Designing a minibinder against an organic solvent tolerance-like domain

The target is an organic solvent tolerance-like N-terminal domain-containing protein from Desulfovibrionales, and the sequence here may be one domain of it. Its binding site combines an exposed strand edge with a broad, largely hydrophobic face built from neighboring strands.

Target sequence: MLGNQPALSKQAPVRITSDKMVYNQAENSVVFQGNVHGTHTDMAIWAERITAYFSDKKKSKDAKQQDKGPGDFGDTIERIVAEGNVRLVANKNEGACAKLTYMVAEGVIRMDGNPILREGQNTVRGESIKFYIRENRSEVLSGTQRRVEAIFYTPKGDKE

Starting binder, 64 residues: MSKKFTFEVTVGGKKARITVDEDDDDVLEALLREMKKNPNKEAALAAVVFYKLFFDGFLRRRRQ

Predicted starting complex, target first:
């Protein structure tokens, strides 16, 4: 009778799987390649490939020493890109697309390739969707369709 | 306040586990420290990346 463990979500590990991991020194990036899956409690992301781009300056002082080994990146992740049948879930939010780019400092996620973003009862589609994490707001870009600059808010997220 | 974050990483069938305490300042700082000294740098890098994905507000700003 183990289905009722109320504290498991607080102690659940972050689980990460992929077929391989590759360093890309030219781009200061790490690539997780093949069946990439990450989970924690009710949050999950799936992709065929996830790339994290690190800053290339650890204070920009030693420009040649850090070429030696993998993992000599800066200490800040600037961008995370997921590619290939990307799917994510968190709480009441679901998303799917061909490519997702998380611009970390800006708090912005861009979804490309037939993106779908579902927030509770609301569904957002377009050729590209930008989600502003701190504002819980999405912006739909339709490309060459009629509505290139559509901006959608969840009805409950408005702030006056 | 005192909380253990555990990362179970499997890359190419190779499994690793990294556990850090939140009381070490910040979980991210603890993971970066592991990245410098842990012989399994793949696991430490994975933990850093996915910590950002799950806890930096990307999916949700929930920290317990």
């Amino acid at each position: 009778m183990l289905g009722n463990q109320p504290a498991l979500s607080k102690q659940a590990p972050v689980r990460i799987t992929s077929d391989k991991m590759v360093y890309n020194q030219a781009e200061n990036s790490v690539v997780f390649q093949g069946n990439v899956h990450g989970t924690h409690t009710d949050m999950a992301i799936w992709a065929e490939r996830i790339t994290a781009y690190f800053s290339d300056k650890k204070k920009s002082k030693d420009a040649k020493q850090q070429d030696k080994g993998p993992g000599d990146f800066g200490d800040t992740i600037e961008r995370i890109v997921a590619e290939g049948n990307v799917r994510l879930v968190a709480n009441k939010n679901e998303g799917a697309c061909a490519k997702l780019t998380y611009m970390v400092a800006e708090g912005v996620i861009r979804m490309d390739g037939n993106p779908i973003l579902r927030e509770g009862q609301n569904t957002v589609r377009g050729e590209s969707i930008k989600f502003y994490i701190r504002e819980n707001r999405s912006e739909v870009l339709s490309g060459t369709q009629r509505r290139v600059e559509a901006i959608f808010y969840t009805p409950k997220g408005d702030k006056e | 306040m005192s909380k253990k974050f555990t990362f179970e990483v499997t890359v190419g069938g190779k499994k690793a586990r990294i556990t850090v305490d939140e009381d070490d300042d910040d979980v991210l700082e603890a993971l970066l420290r592991e990245m410098k000294k842990n012989p399994n740098k793949e696991a430490a890098l994975a933990a850093v990346v996915f910590y950002k994905l799950f806890f930096d507000g990307f999916l949700r700003r929930r920290r317990q």

The binder's first strand and the following loop pair with the target backbone between Val14 and Asp19. Its second helix lies across hydrophobic target residues including Ile16, Phe32, Phe54 and Ile80. All structures and binding effects described here are computed, not measured. Each variant is compared with the parent sequence, the best design so far, from which it is made.

1. Serine in place of Met35, phenylalanine in place of Lys41, tyrosine in place of Phe50 and glycine in place of Arg60 are predicted to destabilize the complex greatly. Binder Tyr50 keeps target Ile16 and Gly38 but trades Phe32 and Ile50 for Val14 and Ile45. Binder Phe41 gains target Pro70 and Gly71. Burying a hydroxyl may be costly, and serine and glycine may weaken their helices.

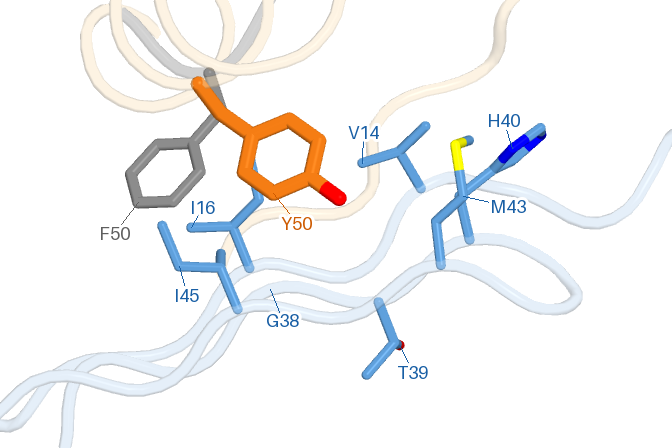
Tyrosine (orange) in place of binder Phe50 (gray), with target residues including Val14, Ile16 and Ile45 (blue). Here and below, any dashes link polar atoms that lie close in one sampled model; a bond that most other predictions lack is treated as absent in the text.

2. This variant has serine in place of Val49, leucine in place of Lys52, glutamine in place of Phe54 and tyrosine in place of Phe58. It is computed to be highly unfavorable, and its placement is uncertain. In the parent, binder Val49 meets target Phe32, Ala52 and Phe54, while binder Phe54 covers target Gly38 and Met43. Polar replacements probably suit these surfaces poorly.

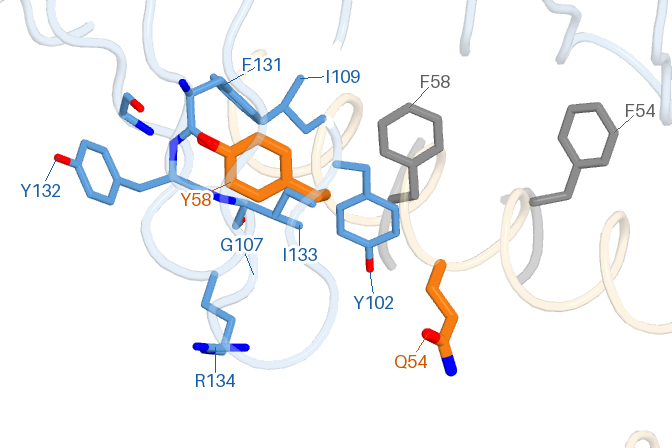
Glutamine in place of binder Phe54 and tyrosine in place of Phe58, overlaid on the parent pose near target Tyr102, Ile109 and Ile133.

3. Asparagine in place of Val11 and lysine in place of Leu32 leave predicted binding essentially unchanged. Binder Asn11 hydrogen-bonds to the target backbone at Lys20 and Met21, and binder Lys32 does so at target Asp75. These bonds may merely repay the cost of stripping water from polar groups. The parent sequence stays.

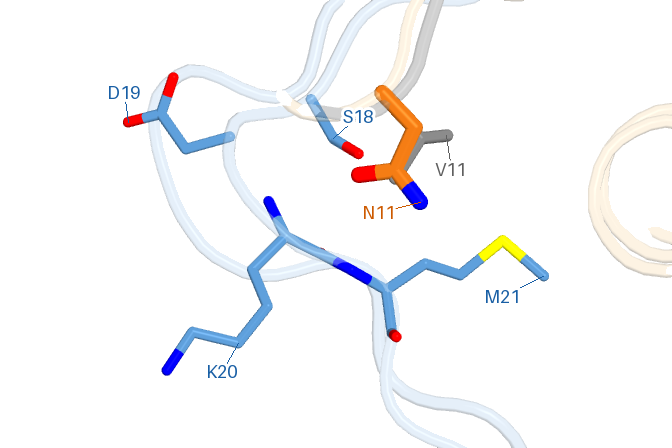
Asparagine in place of binder Val11, beside target Lys20 and Met21.

4. With phenylalanine in place of Thr6 and tyrosine in place of Phe7, the variant is predicted to impair binding severely. Both positions keep their contacts, at target Pro13 and Val14, although binder Phe55 loses its hold on target Val14. Such small changes do not explain the size of the effect.

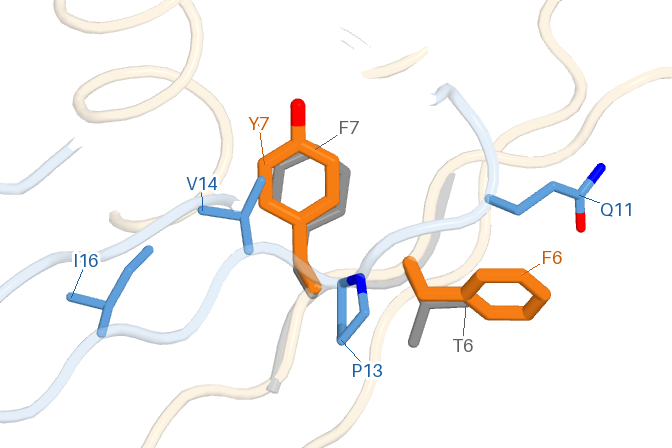
Phenylalanine in place of binder Thr6 and tyrosine in place of Phe7, near target Pro13 and Val14.

5. Glycine in place of Phe50, with lysine in place of Arg62, is predicted to destabilize the complex sharply. No reliable binding mode emerges. Binder Arg62 only grazes target Asn91 in the parent, so the likelier cause is glycine, which removes the ring from among target Ile16, Phe32, Gly38 and Ile50 and also tends to loosen helices.

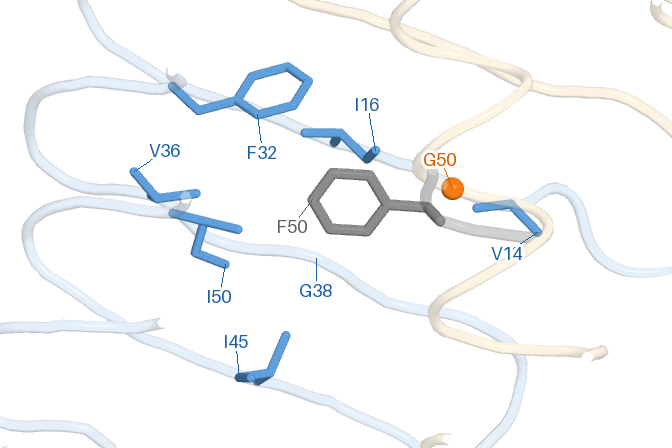
Glycine in place of binder Phe50, facing target Ile16, Phe32 and Ile50.

6. The edits are leucine in place of Glu8, leucine in place of Lys41, histidine in place of Phe54 and glutamate in place of Arg61. Together they are computed to be unfavorable. Binder position 8 loses its salt bridge to target Arg15. Binder His54 hydrogen-bonds to the backbone of target Gly38 but gives up Val14, Thr39 and His40, suggesting that the polar bond does not replace the lost packing.

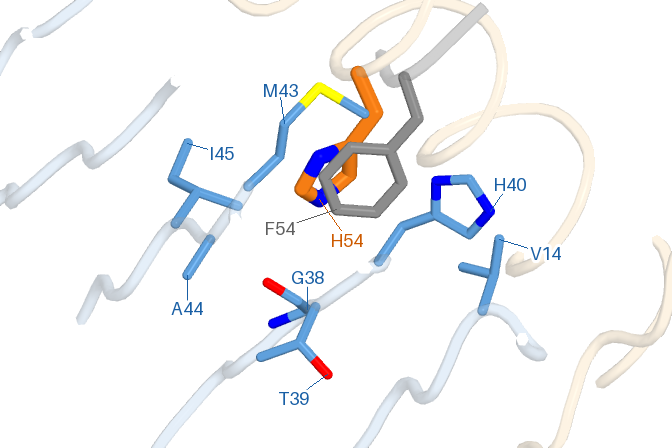
Histidine in place of binder Phe54, near target Gly38, Met43 and Ala44.

7. Isoleucine in place of both Leu45 and Phe50, phenylalanine in place of Lys52 and tryptophan in place of Phe54 are predicted to impair binding greatly. The binder cannot be placed with confidence. All four new residues are hydrophobic, so shape may be the problem: isoleucine branches close to the helix backbone, and tryptophan may crowd target Gly38 and Met43.

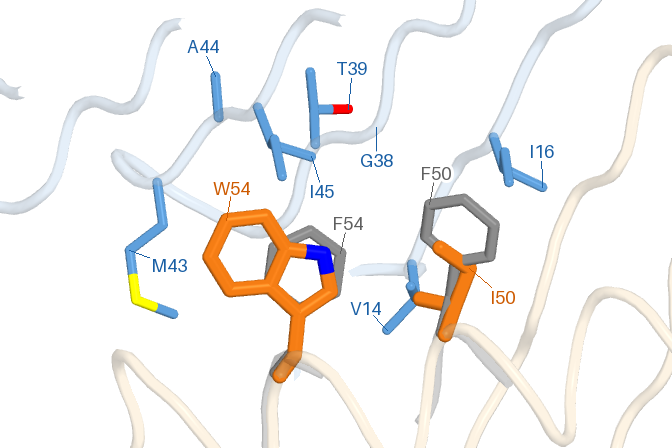
Tryptophan in place of binder Phe54 and isoleucine in place of Phe50, with target Ile16, Gly38 and Met43.

8. Valine in place of Phe7 and isoleucine in place of Gly57 are predicted to destabilize the complex. Binder Val7 still touches target Val14, and binder Ile57 reaches target Ile109. However, the binder shifts, and its Val9 and Ala46 both lose target Ile16. Added bulk at position 57 could be displacing the helix.

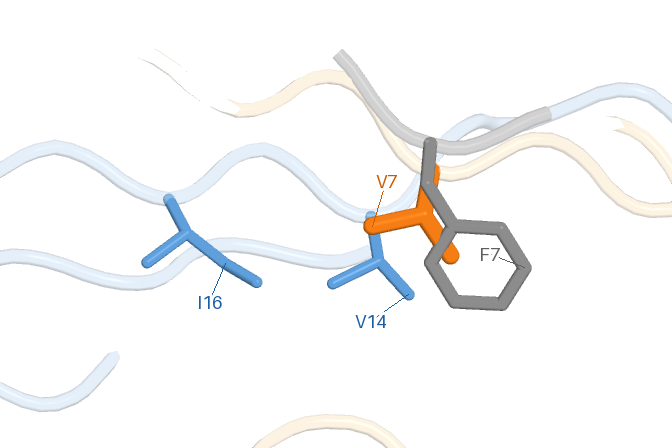
Valine in place of binder Phe7, beside target Val14 and Ile16.

9. Aspartate in place of Glu8 and alanine in place of Met35 are predicted to improve binding. Binder Asp8 keeps the backbone bonds to target Val14 and Ile16 but loses the Arg15 salt bridge, while binder Asp56 gains a hydrogen bond to target Tyr102. Position 35 makes no lasting contact either way, though alanine may support its helix. The contacts offer no clear explanation. This variant becomes the parent sequence.

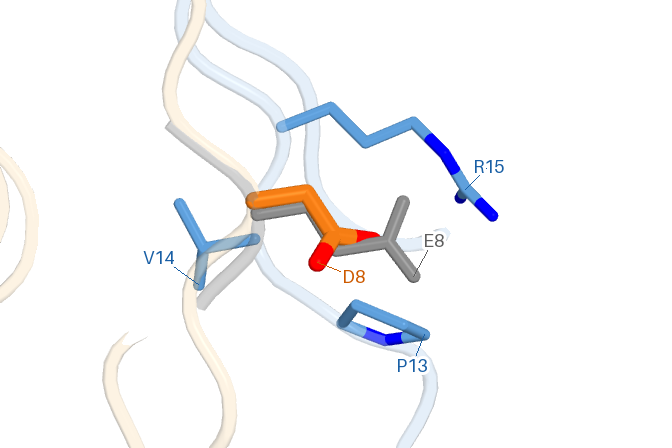
Aspartate in place of binder Glu8, near target Pro13, Val14 and Arg15.

10. Leucine in place of Phe7, alanine in place of Leu28, methionine in place of Leu53 and isoleucine in place of Arg61 are computed to be very unfavorable. The parent's Phe7, Leu53 and Arg61 touch target Val14, Ile80 and Asn136, respectively. Without a dependable model of the new complex, the loss cannot be traced to any one of them.

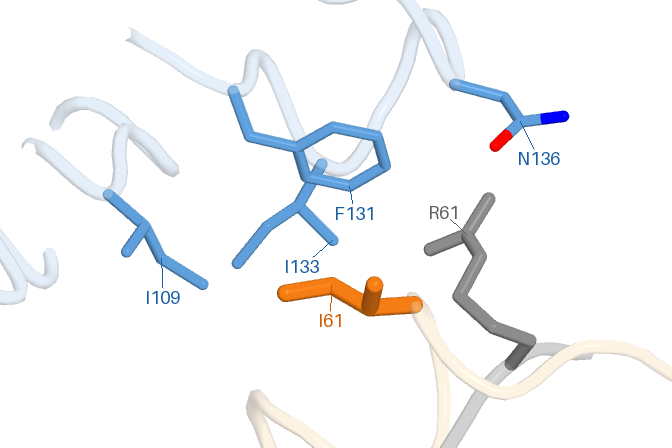
Isoleucine in place of binder Arg61, overlaid on the parent pose near target Phe131 and Asn136.

11. This variant carries alanine in place of Asp8, lysine in place of Leu45, serine in place of Phe54 and glutamate in place of Arg61. It is predicted to destabilize the complex severely, and its docking is uncertain. Lysine brings charge to a position that rests on target Met21, and serine probably leaves the patch around target Gly38 and Met43 uncovered.

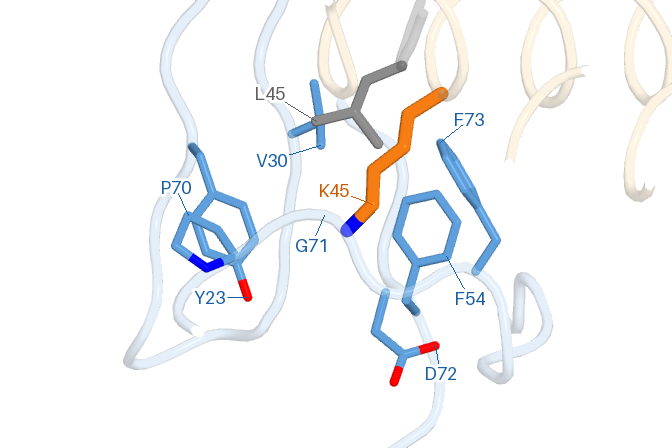
Lysine in place of binder Leu45, with target Tyr23, Val30 and Phe54.

12. Methionine in place of Phe54, leucine in place of Phe58, lysine in place of Leu59 and phenylalanine in place of Arg61 are predicted to stabilize the complex. Binder position 61 leaves target Asn136 to nestle among Leu88, Ile109, Leu117 and Phe131, with a backbone hydrogen bond to Asn93. The other three positions touch less than before: binder Met54 keeps target Gly38, Thr39 and Met43, binder Leu58 keeps target Ile45, and binder Lys59 only brushes target Met43. The smaller Leu58 may make room for the new ring, although no edit is tested alone. All four pass into the parent sequence.

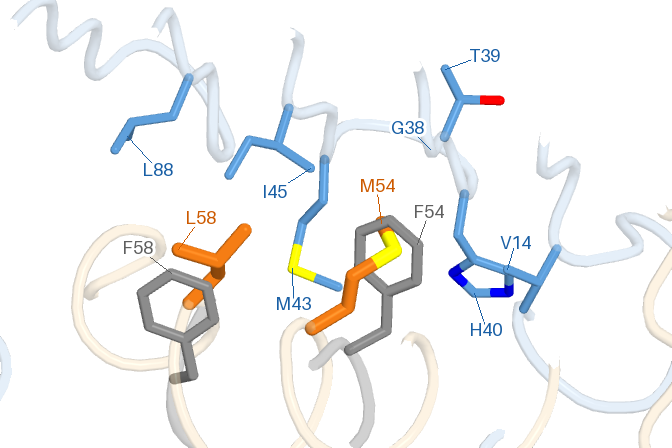
Methionine in place of binder Phe54 and leucine in place of Phe58, near target Gly38, Met43 and Ile45.

13. Alanine in place of Leu32, leucine in place of both Met54 and Lys59, and arginine in place of Phe61 are predicted to impair binding. Binder Leu59 regains target Met43, but binder Ala32 loses target Asp75 and binder Leu54 sits loosely. The new arginine merely skims target Asn93, so leaving the hydrophobic cluster plausibly contributes.

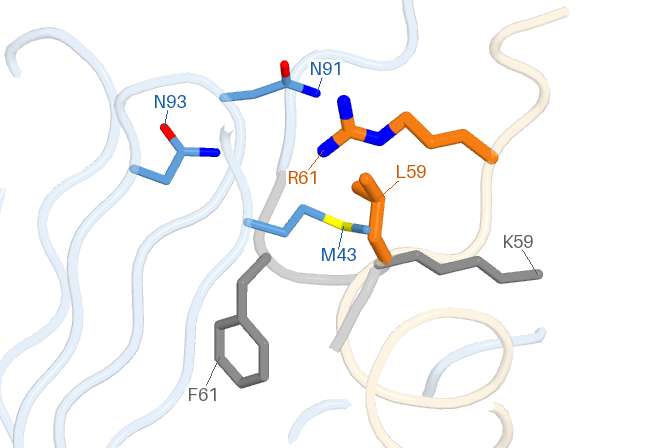
Arginine in place of binder Phe61 and leucine in place of Lys59, with the parent overlaid on the new pose near target Met43, Asn91 and Asn93.

14. Glutamate in place of Asp8, lysine in place of Leu32, leucine in place of Met54 and glutamate in place of Asp56 are computed to be unfavorable. The glutamates add a salt bridge to target Arg15 and a hydrogen bond to target Tyr102. Meanwhile binder Leu54 loses target Met43, and other helix residues lose target Phe54 and Ile80. The lost packing may outweigh the polar gains.

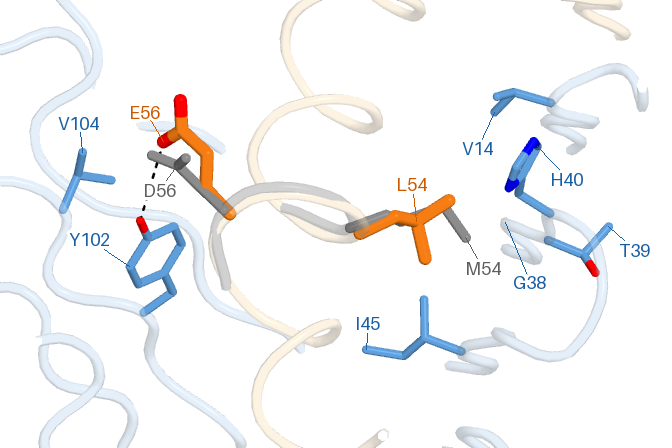
Leucine in place of binder Met54 and glutamate in place of Asp56, with target Gly38, Thr39 and Tyr102.

15. Here the binder has tyrosine in place of Glu42, leucine in place of Ala47, threonine in place of Leu53 and valine in place of Arg63. The set is predicted to impair binding drastically and yields no trustworthy pose. Threonine may cover target Ile45 and Ile80 poorly, and leucine may be too large beside target Ile16.

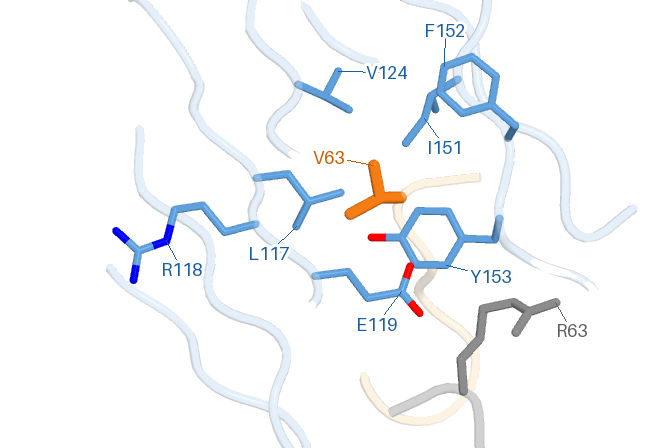
Valine in place of binder Arg63, overlaid on the parent pose with target Leu117, Glu119 and Val124.

16. Glutamine in place of Leu32 and leucine in place of Lys52 are computed to be roughly neutral. Binder Gln32 swaps packing against target Asp75 for a hydrogen bond to its backbone. Binder Leu52 touches target Ile77, Ile80 and Val104 just as lysine does, suggesting that lysine's hydrocarbon stem already suffices. Neither edit is kept.

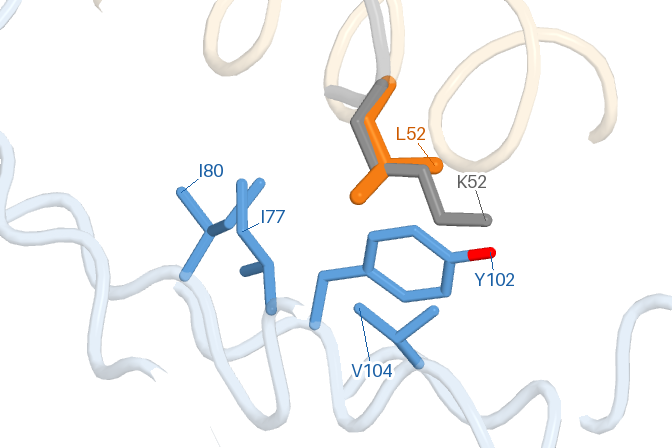
Leucine in place of binder Lys52, among target Ile77, Ile80 and Val104.

17. Isoleucine in place of Leu45, paired with tyrosine in place of Phe50, is predicted to destabilize the complex. Binder Ile45 trades target Phe73 for Val30, while binder Tyr50 keeps all of phenylalanine's neighbors. A hydroxyl in these nonpolar surroundings may again be costly, though isoleucine could also be responsible.

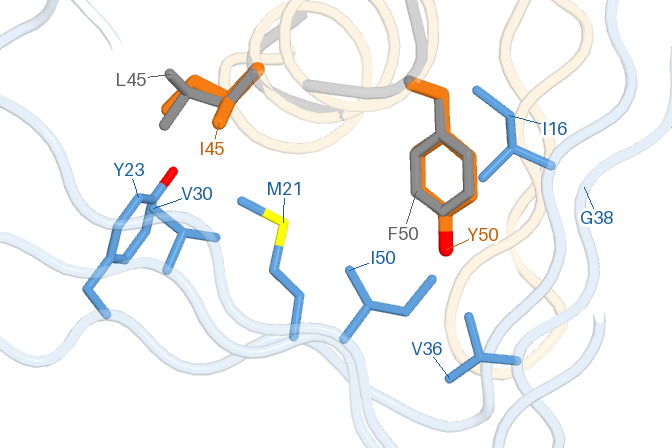
Tyrosine in place of binder Phe50 and isoleucine in place of Leu45, near target Ile16, Met21 and Val30.

18. Asparagine in place of Phe7, leucine in place of Lys41, proline in place of Ala46 and asparagine in place of Arg62 are computed to be strongly unfavorable. The binding mode is unresolved. Proline probably distorts the helix where it meets target Ile16 and Phe32, and asparagine cannot reproduce the salt bridge from binder Arg62 to target Asp42.

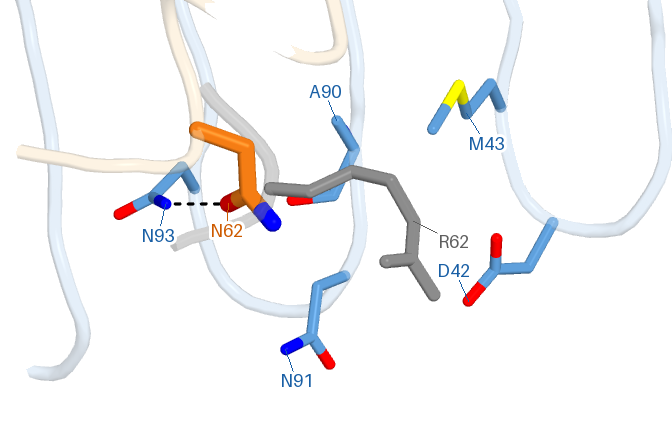
Asparagine in place of binder Arg62, with target Asp42, Met43 and Asn91.

19. Glycine in place of Asp56 and proline in place of Arg60 make little difference to predicted binding. Binder Gly56 replaces packing against target Tyr102 with a backbone hydrogen bond, and binder Pro60 settles against target Ile133, which arginine only grazes. These usual helix breakers may be tolerated because they lie toward the helix's end. The parent sequence is retained.

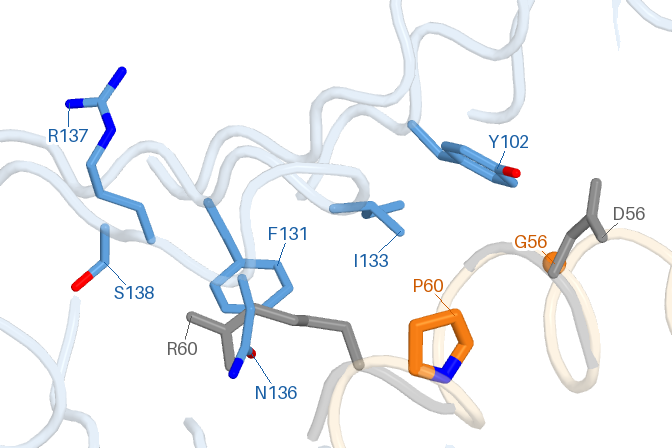
Proline in place of binder Arg60 and glycine in place of Asp56, near target Tyr102 and Ile133.

The best design overall is variant 12, which is predicted to bind far better than the start. It combines binder Asp8 and Ala35 with Met54, Leu58, Lys59 and Phe61, and its interface is modelled with confidence.

Final binder: MSKKFTFDVTVGGKKARITVDEDDDDVLEALLREAKKNPNKEAALAAVVFYKLMFDGLKRFRRQ

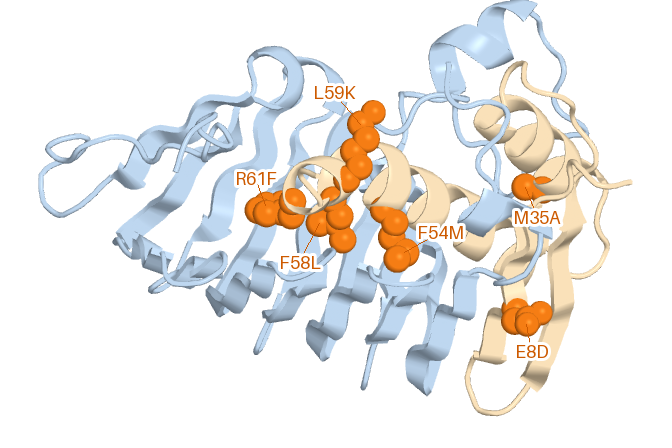
The final complex, with the target pale blue, the binder pale orange and side chains that differ from the start as orange spheres.

The predictions favor a binder whose residues 6 to 12 pair with the target backbone from Val14 to Asp19, while a helix covers the hydrophobic face. On that helix, they favor leucine at 45 against target Met21, small nonpolar residues at 46 and 49 against target Phe32, and phenylalanine at 50 between target Ile16 and Phe32. Further along, the preferred combination has leucine at 53 and 58 against target Ile45, methionine at 54 over target Gly38 and Met43, phenylalanine at 61 among target Leu88, Ile109, Leu117 and Phe131, and arginine at 62 beside target Asp42. Binder positions 11, 32 and 52 appear more tolerant.

Because every variant combines edits, these individual preferences are inferences. With that caution, the predictions argue against polar or charged groups at binder positions 45, 49, 50 and 54, against proline at 46 or glycine at 50, and against trading close hydrophobic packing for extra hydrogen bonds or salt bridges.